Interviewer: Which surface does this minibinder cover on its target, an HTH HARE-type domain-containing protein from Methylobacteriaceae?

The target sequence is: MAVPQIINTLTTKRNEIEAHIAELRRQLALAERDLSSVTAVLALYELSPTSQTRFPAYAHLNRLFAYGEMFGLCKAAIEAAGKPLTTREIALAVIHAKGWDEADRMLRKAVAYRLIQSLTRAATQGRIADAGRRKNVRVWALPPSNGVTSRTSSS

The starting binder is: NFSEEDKEEIAQMLSDYLDKAKANVARMRRRADREGDFDGLEAAILQLEIAELIYENVLEIINR

This is the structural model for those sequences.
């Protein structure tokens, strides 16, 4: 028994539309990368010599995370790994969690760069732990359990 | 359409920025060796790597 021809034709059209959407998403990602690179060059022309050490690229990445989302994804990455992770390893896990292109070298480095400040600040605040170094790069771990609540004999 | 003069100016500006980023990595490496602070070094290395990728990408764009 053959599947009705209308269903076959509609299935083919759905597949064609899905492939077209995938291609448009790829083109958008490439355009966003190009825009970030050109914007970085324009920022170099606008910065004073004393301000040129600020990094201008990928400024829009901040807008792609909800408040607290970036740090929450970092903690989830460390928890899922079950071991301390470097900043670059956490960045790759954040990219994976967002459904972004894990092969994008510039994106991986841009996310890692932004994570250093966030993780360093969080470690100062006790929200994440500095777990030492691996080959002279810092590794991050979840903080120890808060012993104050546990030691108060609450049951 | 970029003139050859404009392409050369953009390439030189990017090369100067790369030189500054390389100098910063060298400075932060000496500081890390002296003081044991490797967080600043890791950030400087990432900045250099991103700048290198921007250089490659911008040169490609202006030659399209």
């Amino acid at each position: 028994m053959a599947v009705p021809q209308i269903i076959n034709t509609l299935t083919t059209k759905r597949n064609e539309i899905e492939a077209h959407i995938a291609e448009l998403r790829r083109q958008l990602a490439l355009a966003e990368r190009d825009l970030s690179s050109v914007t970085a060059v324009l920022a170099l022309y606008e910065l004073s010599p004393t301000s040129q050490t600020r990094f201008p690229a990928y400024a829009h990445l901040n807008r792609l995370f909800a408040y607290g989302e970036m740090f929450g994804l970092c903690k989830a990455a460390i928890e899922a790994a079950g071991k301390p992770l470097t900043t670059r390893e956490i960045a790759l896990a954040v990219i994976h969690a967002k459904g972004w292109d894990e092969a994008d070298r510039m994106l991986r480095k841009a996310v890692a760069y932004r994570l250093i400040q966030s993780l360093t600040r969080a470690a100062t605040q006790g929200r994440i732990a500095d777990a030492g170094r691996r080959k002279n790069v810092r590794v991050w771990a979840l903080p120890p359990s808060n012993g104050v609540t546990s030691r108060t004999s609450s049951s | 359409n970029f003139s050859e003069e404009d392409k050369e100016e953009i390439a030189q500006m990017l090369s100067d920025y790369l030189d500054k980023a390389k100098a910063n990595v060298a400075r932060m490496r000496r500081r890390a060796d002296r003081e044991g602070d490797f967080d600043g070094l890791e950030a400087a290395i990432l900045q250099l790597e991103i700048a290198e990728l921007i250089y490659e990408n911008v040169l490609e764009i202006i030659n399209r």

Designer: A mostly helical face. The binder's second helix runs across a basic stretch around target R88 and K109, while its first helix meets a hydrophobic patch at target L44 and Y45. Every structure and binding outcome here comes from prediction, not measurement.

Interviewer: Each variant changes the binder and is compared with the reference, the best design so far. Binder M13 rests against target L44 and Y45. Is M13K likely to strengthen binding?

Designer: No, probably neutral, so the reference stays. Lysine keeps both contacts, presumably through its long hydrocarbon stem. Binder L14 also reaches target V41, and binder E9 hydrogen-bonds to target Y45.

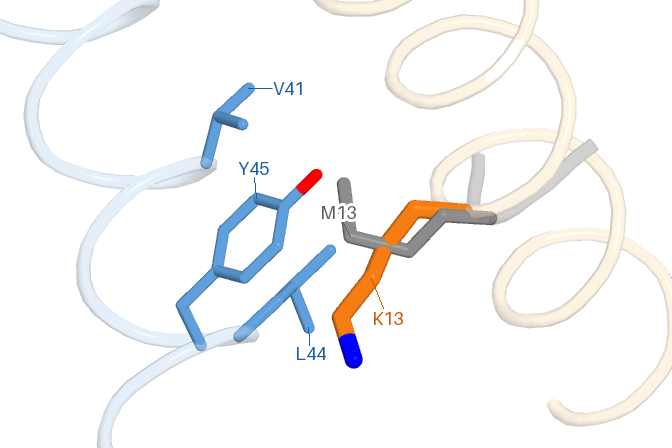
M13K beside target V41, L44 and Y45, with the old side chain gray, the new one orange and target residues blue. Each close-up shows one of several predicted models, with close polar atoms joined by dashes; the text counts only contacts that most of the models share.

Interviewer: Binder G36 grazes target R133, E49 forms salt bridges with target R88 and K109, and N57 hydrogen-bonds to target D34 and S37. Could G36A+E49D+N57R weaken the interaction?

Designer: Yes, it likely weakens it greatly, and no reliable bound arrangement emerges. Aspartate shortens the acid's reach, and arginine brings positive charge near target R33, but neither can be singled out.

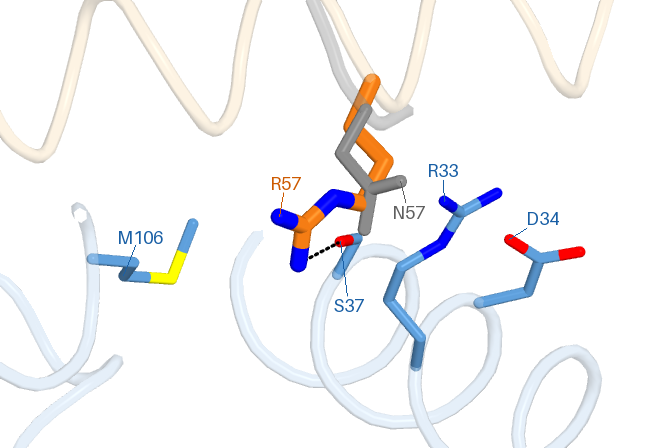
N57R with target R33, D34, S37 and M106.

Interviewer: Does N57Y alone, replacing that hydrogen-bonding asparagine, undermine what the reference does well?

Designer: No, it is predicted to build on it, and becomes the reference. Tyrosine gives up those bonds to lie against target R33 and M106, while binder E60 gains a salt bridge to target R33. The broad ring probably covers this surface better than a small amide.

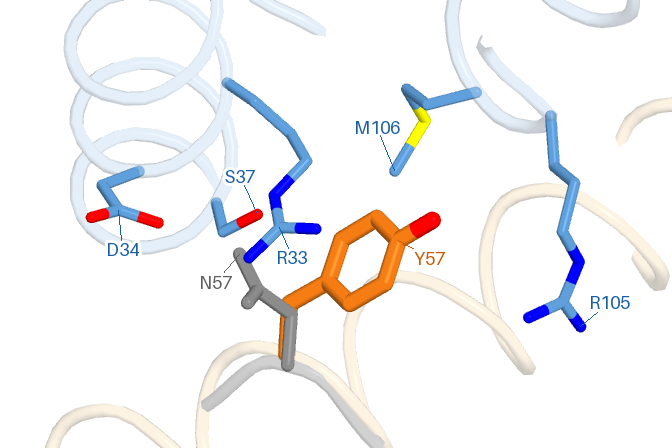
N57Y with target R33, D34, S37, R105 and M106.

Interviewer: Binder L53 nestles against target R105, M106 and K109. Is binding lost with L53I?

Designer: No, it's preserved in the prediction, and the reference stands. Isoleucine meets the same residues, suggesting that a similarly sized aliphatic side chain serves equally well.

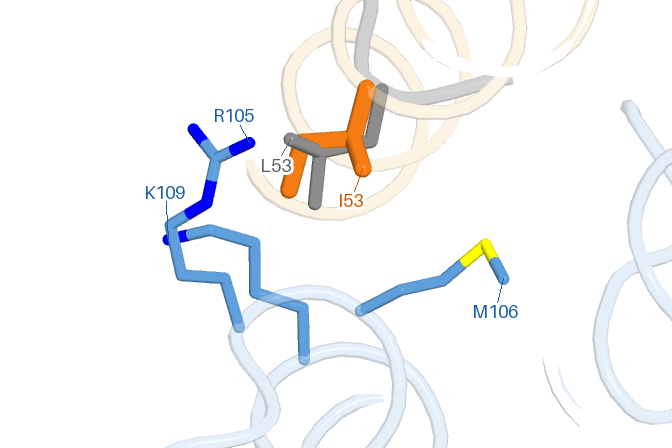
L53I with target R105, M106 and K109.

Interviewer: With Y57 in place, binder M13 touches target V41, L44 and Y45. Is M13K likely to strengthen binding now?

Designer: Yes, likely, and it is carried forward. K13 keeps target L44 and Y45, while binder L14 takes over target V41. These contacts resemble the earlier lysine variant's, so they don't explain why the outcome differs with the background.

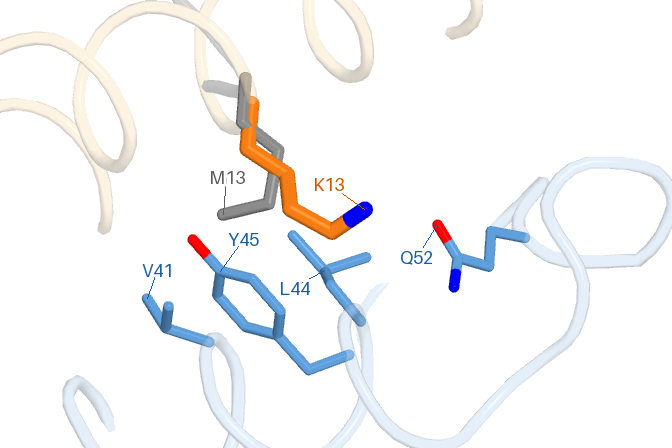
M13K with target V41, L44, Y45 and Q52.

Interviewer: Binder E9 hydrogen-bonds to target Y45, D39 pairs with target R138, and A43 touches target Y113. Could E9Q+D39N+A43K weaken the interaction?

Designer: Unlikely; it should stay similar, leaving the reference unchanged. Q9 only brushes target Y45, N39 trades the salt bridge for a hydrogen bond to target T120, and both N39 and K43 reach target I116. Gains and losses may cancel.

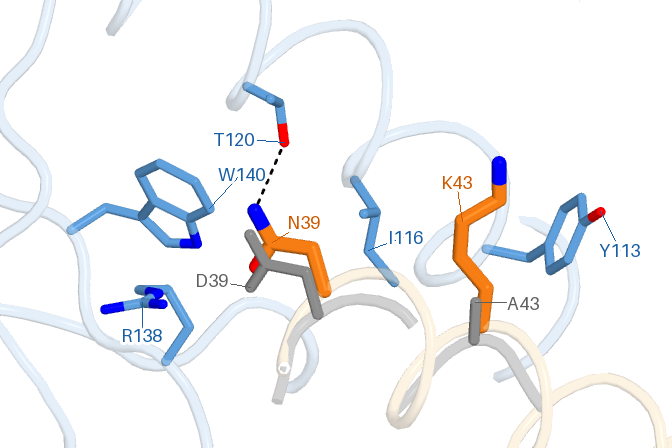
D39N and A43K with target Y113, I116, T120 and R138.

Interviewer: Binder I10 skims target V41 and Y45, E49 bridges target R88 and K109, and Y57 covers target R33 and M106. Does I10R+E49H+Y57F undermine the reference?

Designer: Yes, the prediction is far worse, with no dependable placement of the binder. It adds charge near a hydrophobic patch, removes an acid and drops a hydroxyl, and any of these might contribute.

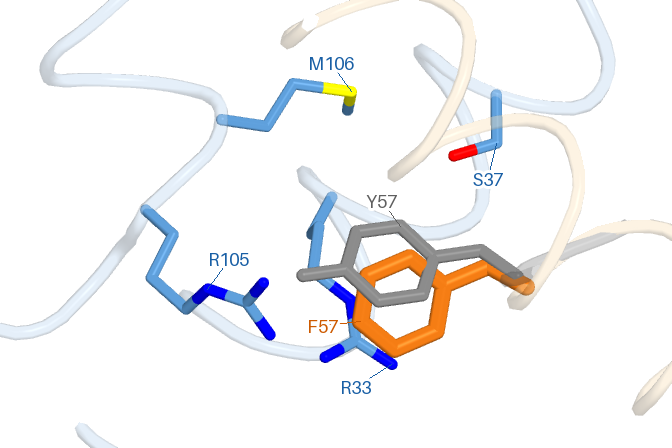
Y57F, overlaid on the earlier design's pose, with target R33, S37, R105 and M106.

Interviewer: Is binding lost with D39N alone, given that aspartate's salt bridge to target R138?

Designer: No, it's expected to hold, and the reference keeps D39. Asparagine hydrogen-bonds to target T120 instead, so the charge pair appears replaceable.

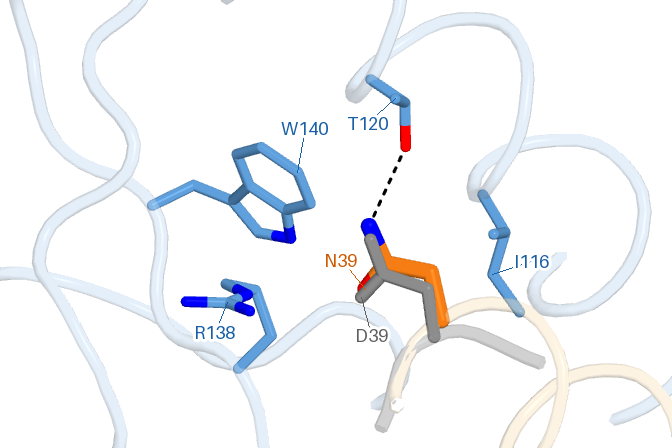
D39N with target I116, T120, R138 and W140.

Interviewer: Binder E49 pairs with both target R88 and K109. Is E49Q likely to strengthen binding?

Designer: No, probably neutral, so E49 stays. Glutamine hydrogen-bonds to target R88 and still lies along target K109. Reach and polarity may matter more than charge, which would fit the poor variants containing aspartate or histidine, though those carry other substitutions.

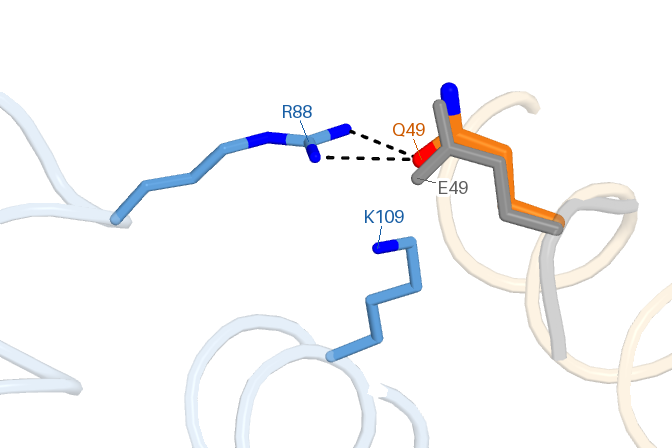
E49Q with target R88 and K109.

Interviewer: Binder K20 has no stable partner, L46 sits among target R88, K109, A112 and Y113, and Y57 meets target R33 and M106. Could K20L+L46W+Y57S weaken the interaction?

Designer: Yes, it likely weakens it severely, and the modelled complex becomes unreliable. Tryptophan may crowd leucine's site while serine removes a useful ring, but their effects can't be separated.

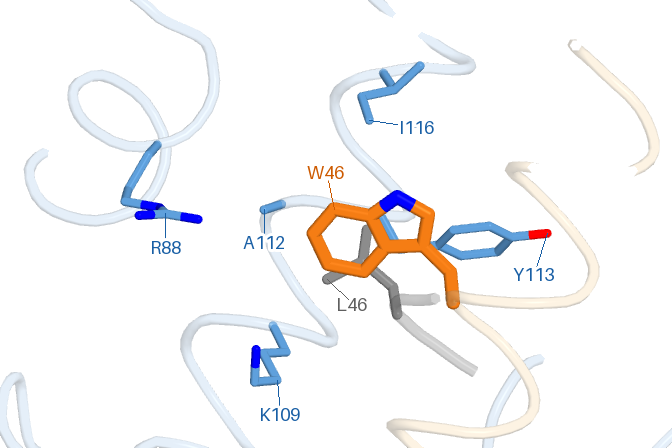
L46W with target R88, K109, A112, Y113 and I116.

Interviewer: Does L53F, at the leucine touching target R105, M106 and K109, undermine the reference?

Designer: Yes, heavily, according to the prediction. Phenylalanine has the same neighbors, so the contacts don't explain the drop. Since isoleucine is tolerated, I suspect the larger, rigid ring fits poorly.

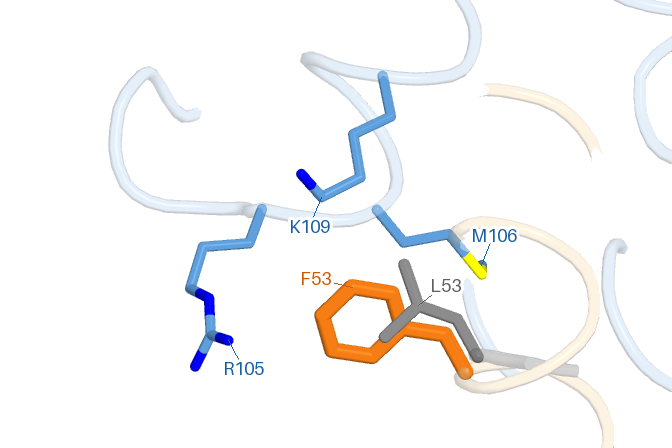
L53F with target R105, M106 and K109.

Interviewer: Binder Y17 touches target L44 and hydrogen-bonds to the target backbone from T53 to F55. D39 pairs with target R138, and I50 contacts target K109 and A110. Is binding lost with Y17L+D39L+I50W?

Designer: Yes, predicted binding declines sharply. L17 loses the backbone bonds, L39 replaces the salt bridge with nonpolar contacts, and W50 lies instead against target A40, F55, P56 and M106. The added hydrophobic contact apparently cannot compensate, though no one substitution can be blamed.

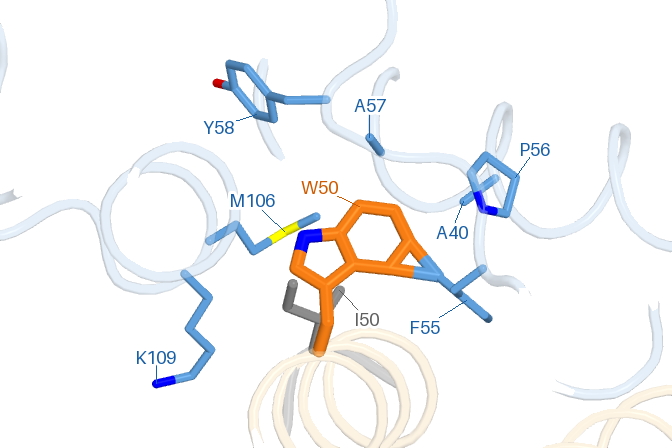
I50W with target A40, F55, P56, M106 and K109.

Interviewer: Binder E9 bonds to target Y45, A43 touches target Y113, and E56 grazes target R105. Is E9Q+A43K+E56D likely to strengthen binding?

Designer: Yes, likely, and all three enter the reference. K43 spans target Y113 and I116, binder D39 also gains target I116, Q9 hardly meets target Y45, and D56 has no lasting contact. Lysine's stem may add useful packing, but E9Q+A43K is neutral alongside D39N, so the credit belongs to the combination.

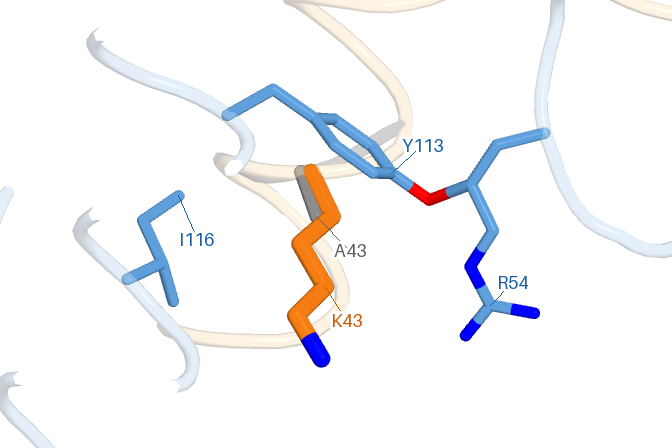
A43K with target R54, Y113 and I116.

Interviewer: Binder L46 still contacts target R88, K109, A112 and Y113. Could L46V weaken the interaction?

Designer: Yes, it likely weakens it a great deal. Valine keeps target K109 and Y113 but loses R88 and A112. It is probably too short to fill the site, and it also suits helices less well.

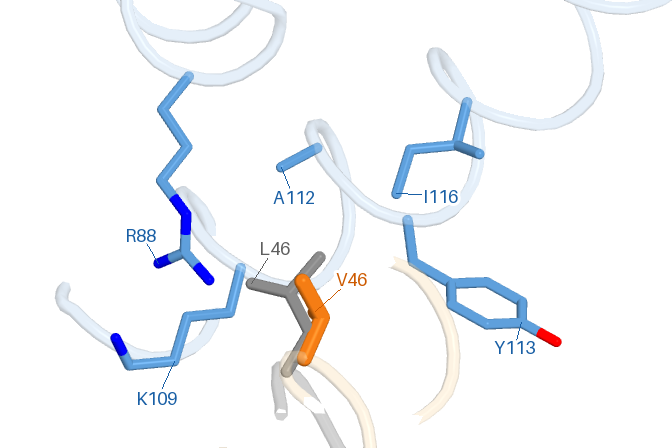
L46V with target R88, K109, A112, Y113 and I116.

Interviewer: Binder I45 only brushes target R88. Does I45T undermine the reference?

Designer: No, it should keep pace, without replacing it. Threonine makes the same glancing contact, so this edge position probably contributes little.

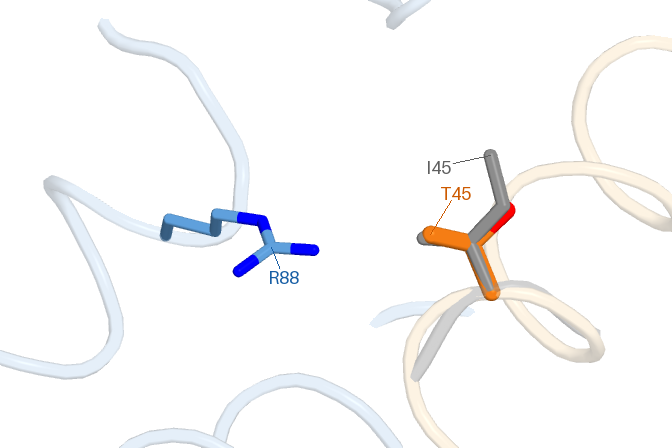
I45T with target R88.

Interviewer: Binder R34 has no consistent target contact. Is binding lost with R34E?

Designer: No, it's predicted to be preserved, and the reference stays. Glutamate finds no partner either, which probably explains why reversing the charge matters so little.

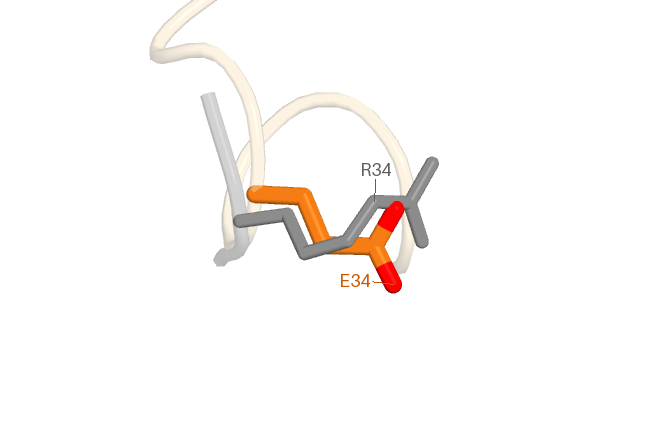
R34E, with no target residue close enough to be drawn.

Interviewer: Binder Q47 lies against target R54 and Y113. Is Q47F likely to strengthen binding?

Designer: No, it probably weakens it markedly. Phenylalanine keeps target Y113 but swaps target R54 for target L47. Binder K13, L14 and I54 lose contacts with target L44, V41 and S37 respectively, suggesting that the ring disturbs how both helices sit.

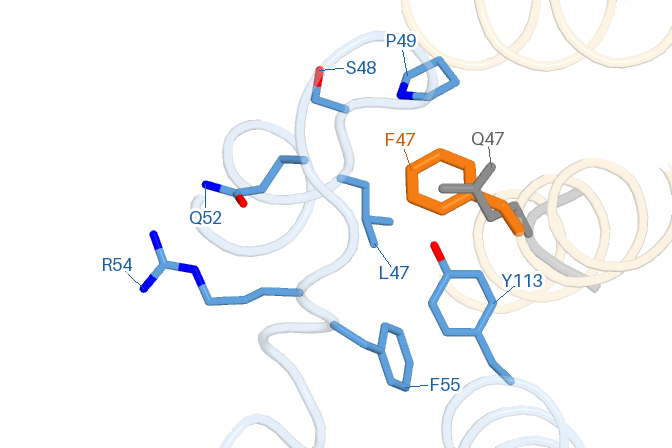
Q47F with target L47, R54, F55 and Y113.

Interviewer: Which design comes out best overall?

Designer: The one carrying E9Q+M13K+A43K+E56D+N57Y. It is predicted to bind far better than the start, with a confidently modelled interface.

Its sequence is: NFSEEDKEQIAQKLSDYLDKAKANVARMRRRADREGDFDGLEKAILQLEIAELIYDYVLEIINR

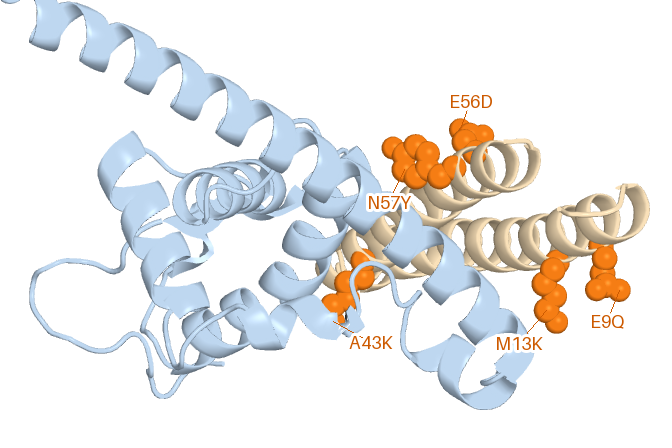
The final complex, with the target pale blue, the binder pale orange and side chains that differ from the start as orange spheres.

Interviewer: What does this target want from a binder?

Designer: The predictions favor a second helix with closely fitted aliphatic side chains: leucine at binder 46, against target A112 and Y113, and leucine or isoleucine at 53, against target M106. Binder I50 and I54 continue that hydrophobic face, and tyrosine at 57 covers target R33 and M106.

Among the polar positions, they favor glutamate or glutamine at binder 49, facing target R88 and K109, aspartate or asparagine at 39, and glutamine at 47. On the first helix, binder K13, L14 and Y17 cover the target's V41, L44 and Y45 patch, with lysine's advantage depending on the background. Binder positions 34 and 45 appear forgiving.

The substitutions to avoid are valine at binder 46 and phenylalanine at 47 or 53, each predicted to be very costly alone. Tryptophan at 46 or 50 is suspect too, though it appears only in combinations.